A binder for the Flavobacterium regulator of nucleoside diphosphate kinase faces a mixed chemical problem. The site combines aromatic and aliphatic side chains with loop backbone and charged residues, so covering its nonpolar surface also means accommodating polar groups that would otherwise interact with water.

The target sequence is: MKYGGLVVEKKEYEIVKKITSKEAKAADRAQKIAIEKLLTELKSAKLLSSADMPSDAVRLNSTVTFVIADLFRKRFKIVSPEQSDIAQNKLSILSPMGLALFGYSQDDVVEWQFPSGPNTIRIIQVDQDN

The starting binder, a 63-residue miniprotein, is: MDKEKAIKVLENITEDGYLKVLNELSKKGVPKIIVDPYYYLRDYEQLYYILEEYDVDIFEVLN

Backbone model:
Amino acid sequence: MKYGGLVVEKKEYEIVKKITSKEAKAADRAQKIAIEKLLTELKSAKLLSSADMPSDAVRLNSTVTFVIADLFRKRFKIVSPEQSDIAQNKLSILSPMGLALFGYSQDDVVEWQFPSGPNTIRIIQVDQDN
Amino acid sequence: MDKEKAIKVLENITEDGYLKVLNELSKKGVPKIIVDPYYYLRDYEQLYYILEEYDVDIFEVLN
């Protein structure tokens, strides 16, 4: 990890903890694993104000270009669950993939347990809304 | 296979059901690692197209 752990904006940290807590009871197994991994990583996350956030950290409303299993290049905006629209490349933060990416940074490699076995997500580029 | 009905089934698929789908696609020569990303993205339309391309009937697999 480029910054030694997750890097999360303080208000987004509170938002993510709240929405994952509400979703946990209804979550399917892939979401539960993703939520548990994220909550564990958040315990040691670097919490910064918006002004201090690195421009390459994955945040709510970041557009992320990533490669799955060294094969599939994807580009999605990470959005709140109510804004999700896969056809418009808007990926819910509560999807297993959204949960896996949050708080990581450009050039990080996320190791993940897929149903088919372990693999990687490589973060190629992070773009922020102005 | 009816697209709307198949997507609704995929939207409500259990992990056990999904693993059955993965196994059937694997028998048809589709590597599981190609399929998992779409499940994790919740891209059920793309999952439907993969099932159609490789002649896997989700209603038969899950019943």

All structures and binding outcomes here are predictions, with no experimental measurements behind them. Each design makes mutations in the parent sequence, the best binder found up to that point.

## Design 1

The mutations are E15→T, K32→A, D36→Q and Y40→F. Binder E15 forms a salt bridge with target R29, K32 touches target S116, D36 hydrogen-bonds to that serine, and Y40 lies against target M97, W112 and F114. Following these mutations, the binder is predicted to bind less tightly. No reliable complex emerges, though lost polar interactions are a plausible cause.

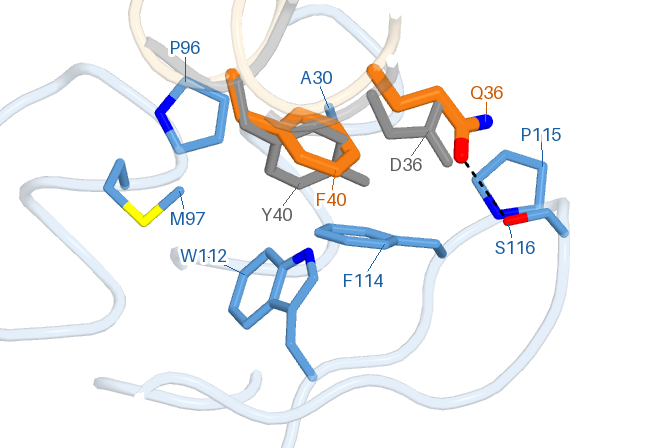
Y40→F and D36→Q near target M97, W112 and S116, with old side chains gray, new ones orange and target residues blue. The close-ups each come from a single predicted structure, whose polar contacts are dashed; the text goes by what most predictions agree on, which may be fewer bonds.

## Design 2

I34→L alters a contact with target F72, and L41→V shortens a side chain touching target K74, F76, L91 and M97. For this variant, computed affinity stays about level, and the parent sequence is retained. Of these contacts only K74 is lost, suggesting that both positions tolerate modest aliphatic changes.

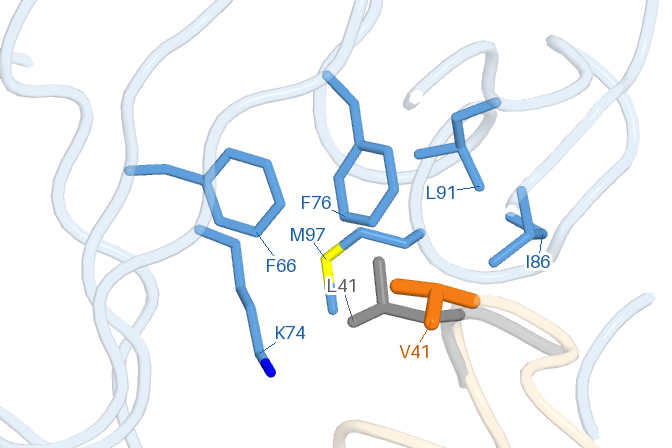
L41→V among target K74, F76, L91 and M97.

## Design 3

I33→P, P37→Q, Y40→H and L41→Y change the face of binder helix 3 that meets target A69, F72, W112 and F76. The binder carrying them is predicted to underperform the parent sequence. Its placement is uncertain, but the added polarity may suit this nonpolar surface poorly.

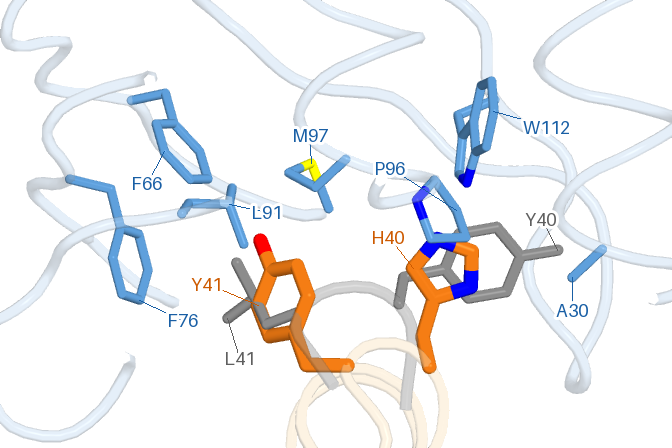
Y40→H and L41→Y near target F76, M97 and W112.

## Design 4

Y18→L replaces a ring resting on target P115, and Y39→K one that grazes target D28 and A30. With these mutations, binding is expected to be compromised. No dependable structure shows which matters.

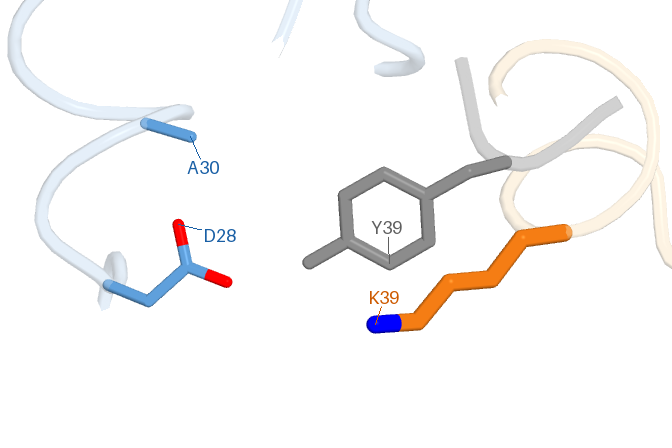
Y39→K beside target D28 and A30.

## Design 5

Y40→E, L41→I, R42→M and D43→I rewrite a stretch that contacts target I86, M97 and W112 and, through binder R42, pairs with target D28. They produce looser predicted binding. The geometry is unresolved, but placing a carboxylate against nonpolar residues and removing a salt bridge could both be costly.

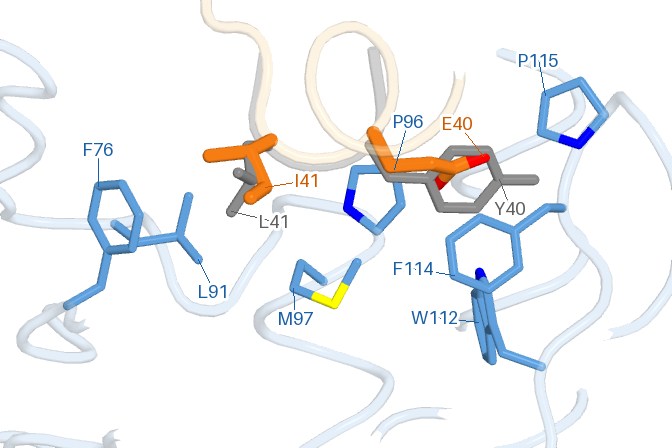
Y40→E and L41→I near target F76, M97 and W112.

## Design 6

E15→Y gives up the salt bridge to target R29, while L41→I reshapes the contact with target K74, F76, L91 and M97. Following these mutations, the binder is predicted to bind more tightly, and both are carried forward.

Binder Y15 lies against target R29, A30 and P115. Binder I41 loses target K74, and binder Y40 loses its hydrogen bond to the backbone of target Q113. Broader packing at position 15 may outweigh these losses, although neither mutation is tested alone.

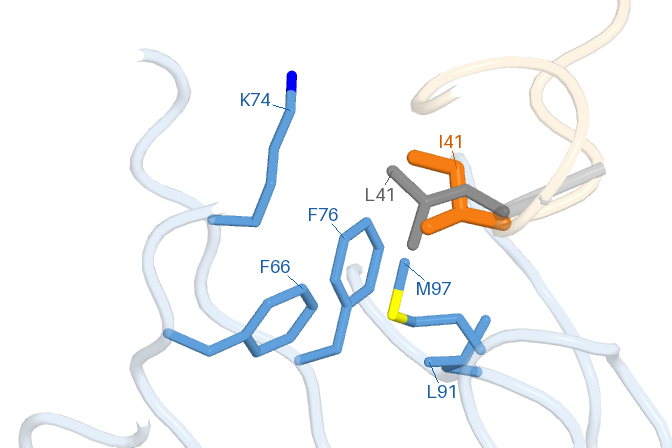
L41→I among target K74, F76, L91 and M97.

## Design 7

K32→E, I33→L, I34→V and I41→Y replace residues touching target S116, N119, F72 and L91, respectively. Modelled affinity falls relative to the parent sequence. Binder L33 trades target N119 for F72, which binder V34 now only brushes. Binder Y41 reaches target F66, I68 and K74 but leaves L91. Its larger ring may disturb how the helix sits.

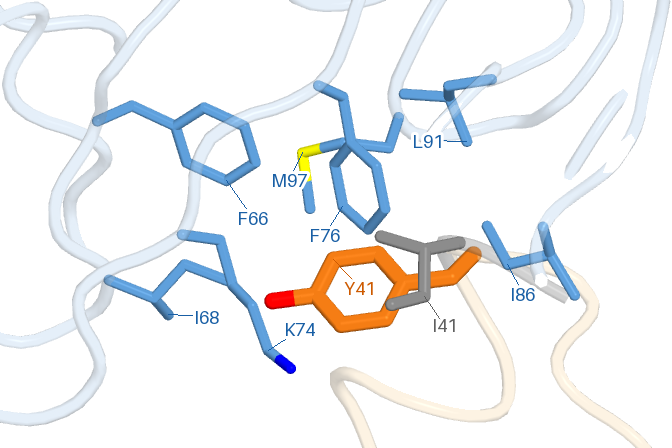
I41→Y among target F66, I68, K74 and F76.

## Design 8

L22→I changes a contact with target P115, and R42→L removes the arginine that pairs with target D28 and rests on P96. This binder is predicted to underperform the parent sequence by a wide margin. It cannot be placed reliably; the missing salt bridge is one possible cause.

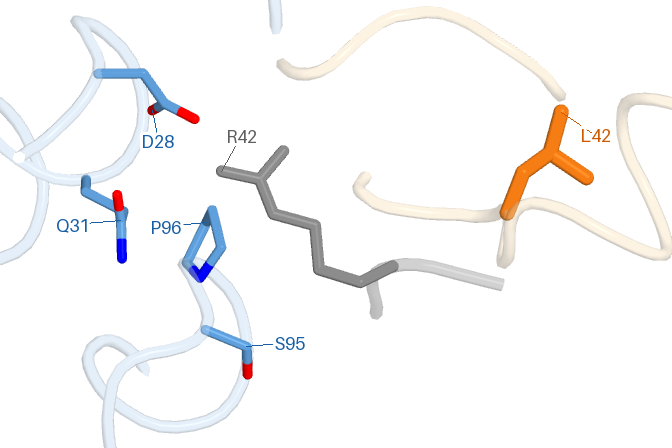
R42→L, overlaid on the earlier design's pose, near target D28 and P96.

## Design 9

P37→A replaces a helix 3 proline touching target I68 and F72, while Q46→P changes a residue with no persistent target contact. Binding is expected to be greatly improved, and both mutations enter the parent sequence.

Binder A37 keeps target F72, binder Y38 joins it there, and binder I33 gains target I68 and F114. Alanine is small and supplies the backbone NH that proline lacks, so the helix may settle more closely. A contribution from binder P46 cannot be excluded.

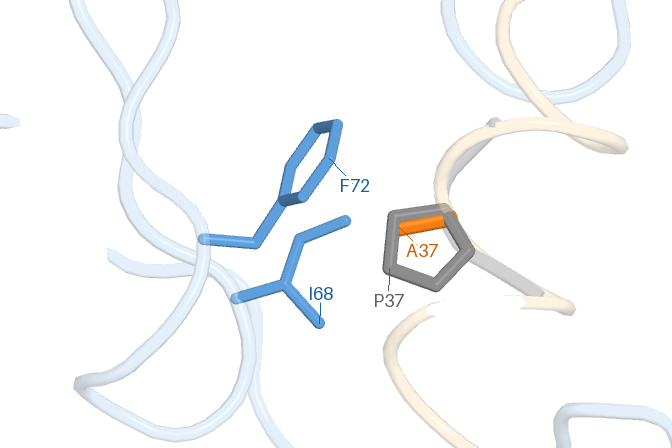
P37→A beside target I68 and F72.

## Design 10

L22→K and A37→D put charges at positions touching target P115 and F72, respectively. They produce much looser predicted binding. No trustworthy pose results, but stripping water from charges beside nonpolar rings is a likely penalty.

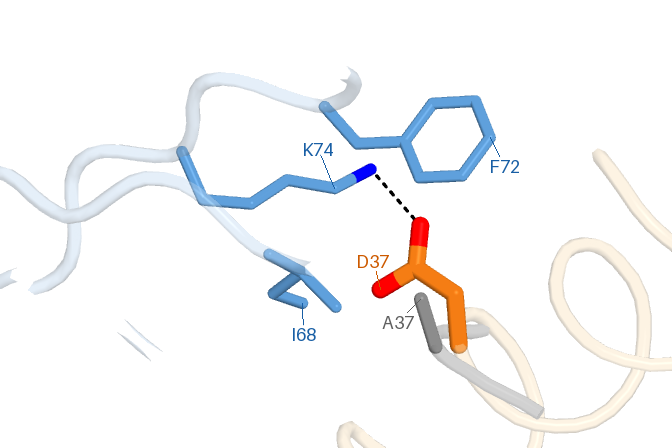
A37→D near target I68, F72 and K74.

## Design 11

L22→E changes the same contact with target P115, and I33→R replaces a residue nestled among target I68, A69, F114 and N119. Following these mutations, the binder is predicted to bind far less tightly. Binder E22 only skims target P115 and S116, while binder R33 exchanges the isoleucine's partners for target L71. Charged side chains appear to be poor substitutes for this packing.

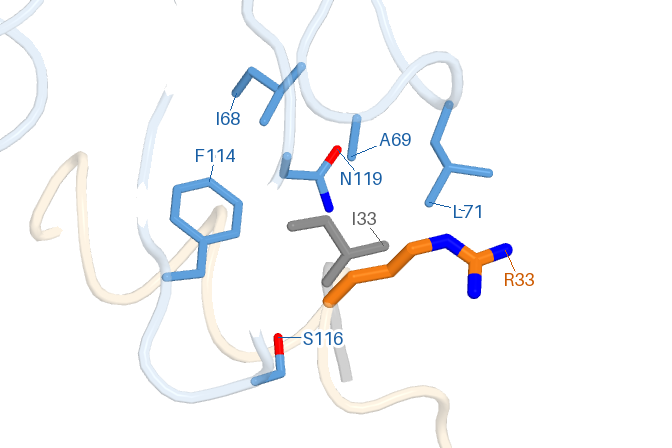
I33→R near target I68, L71, F114 and N119.

## Design 12

I33→V shortens that same isoleucine, and Y40→N removes a ring contacting target A30, P96, M97, W112, F114 and P115. Computed affinity falls sharply. Binder V33 makes only glancing contacts. Binder N40 preserves the hydrogen bonds to target M97 and W112 but covers less surface, suggesting that these bonds cannot compensate for packing lost at the two positions.

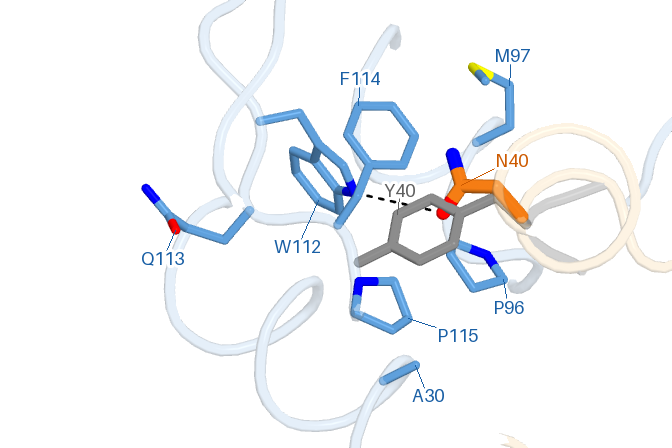
Y40→N among target M97, W112, F114 and P115.

## Design 13

A37→S adds a hydroxyl beside target F72, and Y40→A removes the ring lying against target W112 and its neighbors. This binder is predicted to fall well short of the parent sequence. Binder S37 touches target I68 and F72, but binder A40 retains only target M97, including the backbone hydrogen bond. The vacated space probably contributes to the decline.

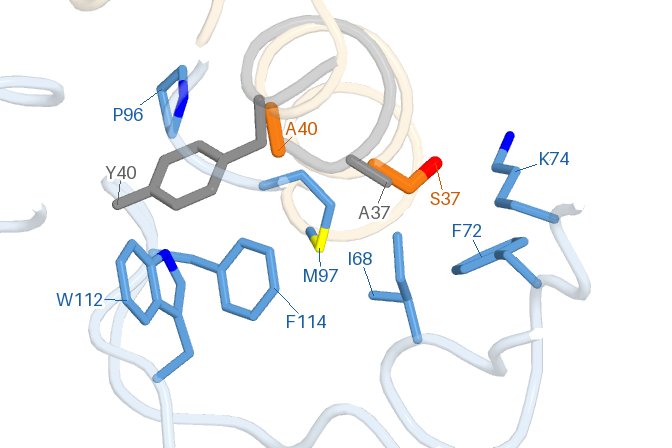
Y40→A and A37→S near target F72, M97 and W112.

## Design 14

I33→F enlarges the residue among target I68, A69, F114 and N119, while R42→H replaces the partner of target D28. Binding is expected to be severely compromised. Binder F33 keeps target A69 but shifts to L71 and F72, and binder H42 touches target P96 without the salt bridge. Both shape and charge may matter here.

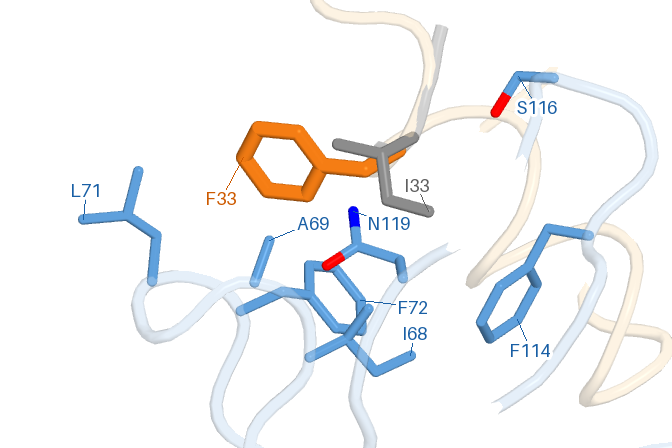
I33→F near target A69, L71, F72 and F114.

## Design 15

L19→R and Y39→K alter light contacts with target P115 and D28, respectively, while Y40→R and R42→A replace the central ring and the salt-bridging arginine. Together they produce much looser predicted binding. No clear pose separates their effects, though the result agrees with earlier mutations at binder positions 40 and 42.

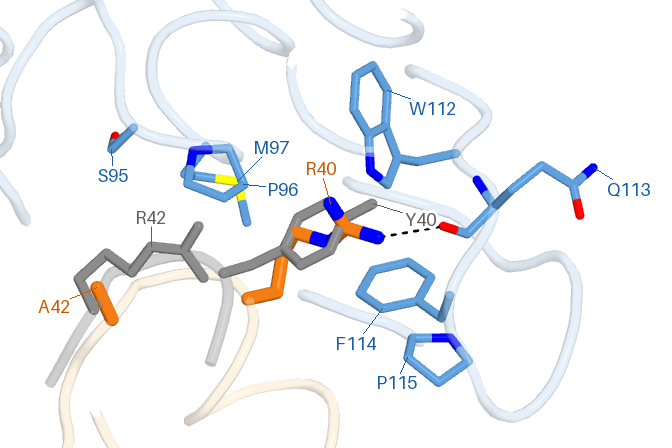
Y40→R and R42→A near target P96, M97 and W112.

## Design 16

K32→I changes a contact with target S116, and Y38→R one with target F72. Following these mutations, the binder is predicted to bind far less tightly. Binder I32 still meets the serine, but binder R38 loses the aromatic contact and approaches target K74. Repulsion between these positive charges probably compounds the lost packing.

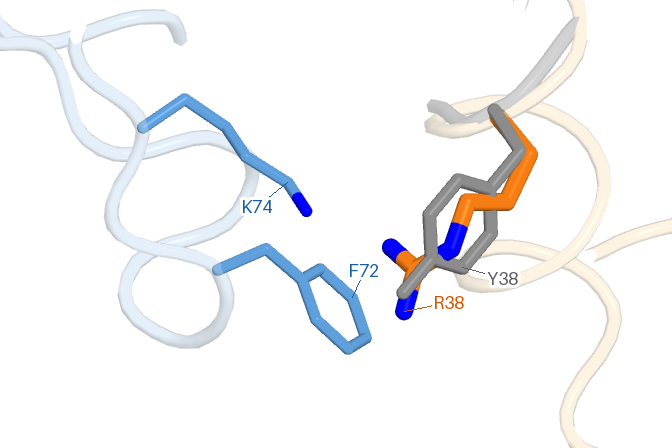
Y38→R beside target F72 and K74.

## Design 17

Y15→M replaces the ring against target R29, A30 and P115, while S26→G, D57→N and N63→Q affect positions without lasting target contacts. Computed affinity rises, and all four are kept. Binder M15 retains the tyrosine's partners, binder I34 gains target L71, and binder I41 gains target I86. A small adjustment in fit is plausible, but the contacts do not identify the mutation responsible.

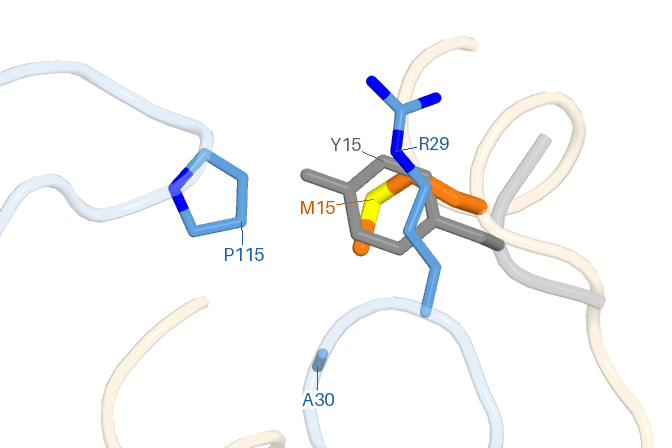
Y15→M beside target R29, A30 and P115.

## What the target wants

Design 17 is the best overall and is predicted to bind far more tightly than the starting binder. Its net mutations are E15→M, S26→G, P37→A, L41→I, Q46→P, D57→N and N63→Q.

Its sequence is: MDKEKAIKVLENITMDGYLKVLNELGKKGVPKIIVDAYYYIRDYEPLYYILEEYDVNIFEVLQ

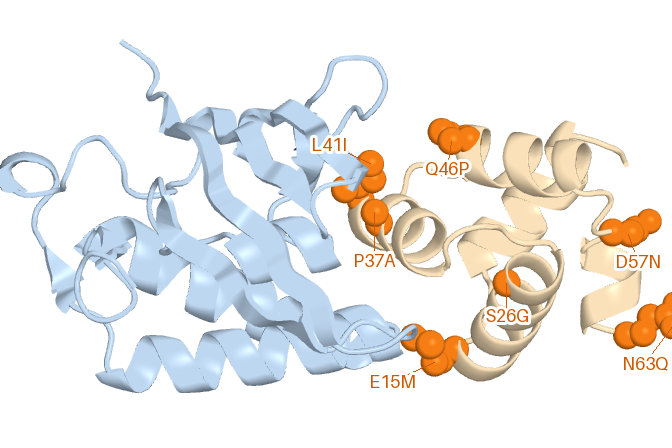
The final complex, with the target pale blue, the binder pale orange and side chains that differ from the start as orange spheres.

The predictions favor a closely fitted, largely nonpolar face on binder helix 3. Tyrosine 40 spans target P96, M97, W112, F114 and P115, and isoleucine 33 fits against target I68 and F114. A small alanine at 37 and an aromatic ring at 38 meet target F72, while binder positions 34 and 41 accept some aliphatic variation. From helix 2, binder M15, Y18 and L22 gather around target P115.

Polar groups are favored where they have partners: binder D36 hydrogen-bonds to target S116, and binder R42 pairs with target D28. The predictions disfavor charges at binder positions 22, 33, 37 and 38, reshaping I33, replacing Y40 and losing the R42 salt bridge. Because every design combines mutations, each of these preferences remains an inference.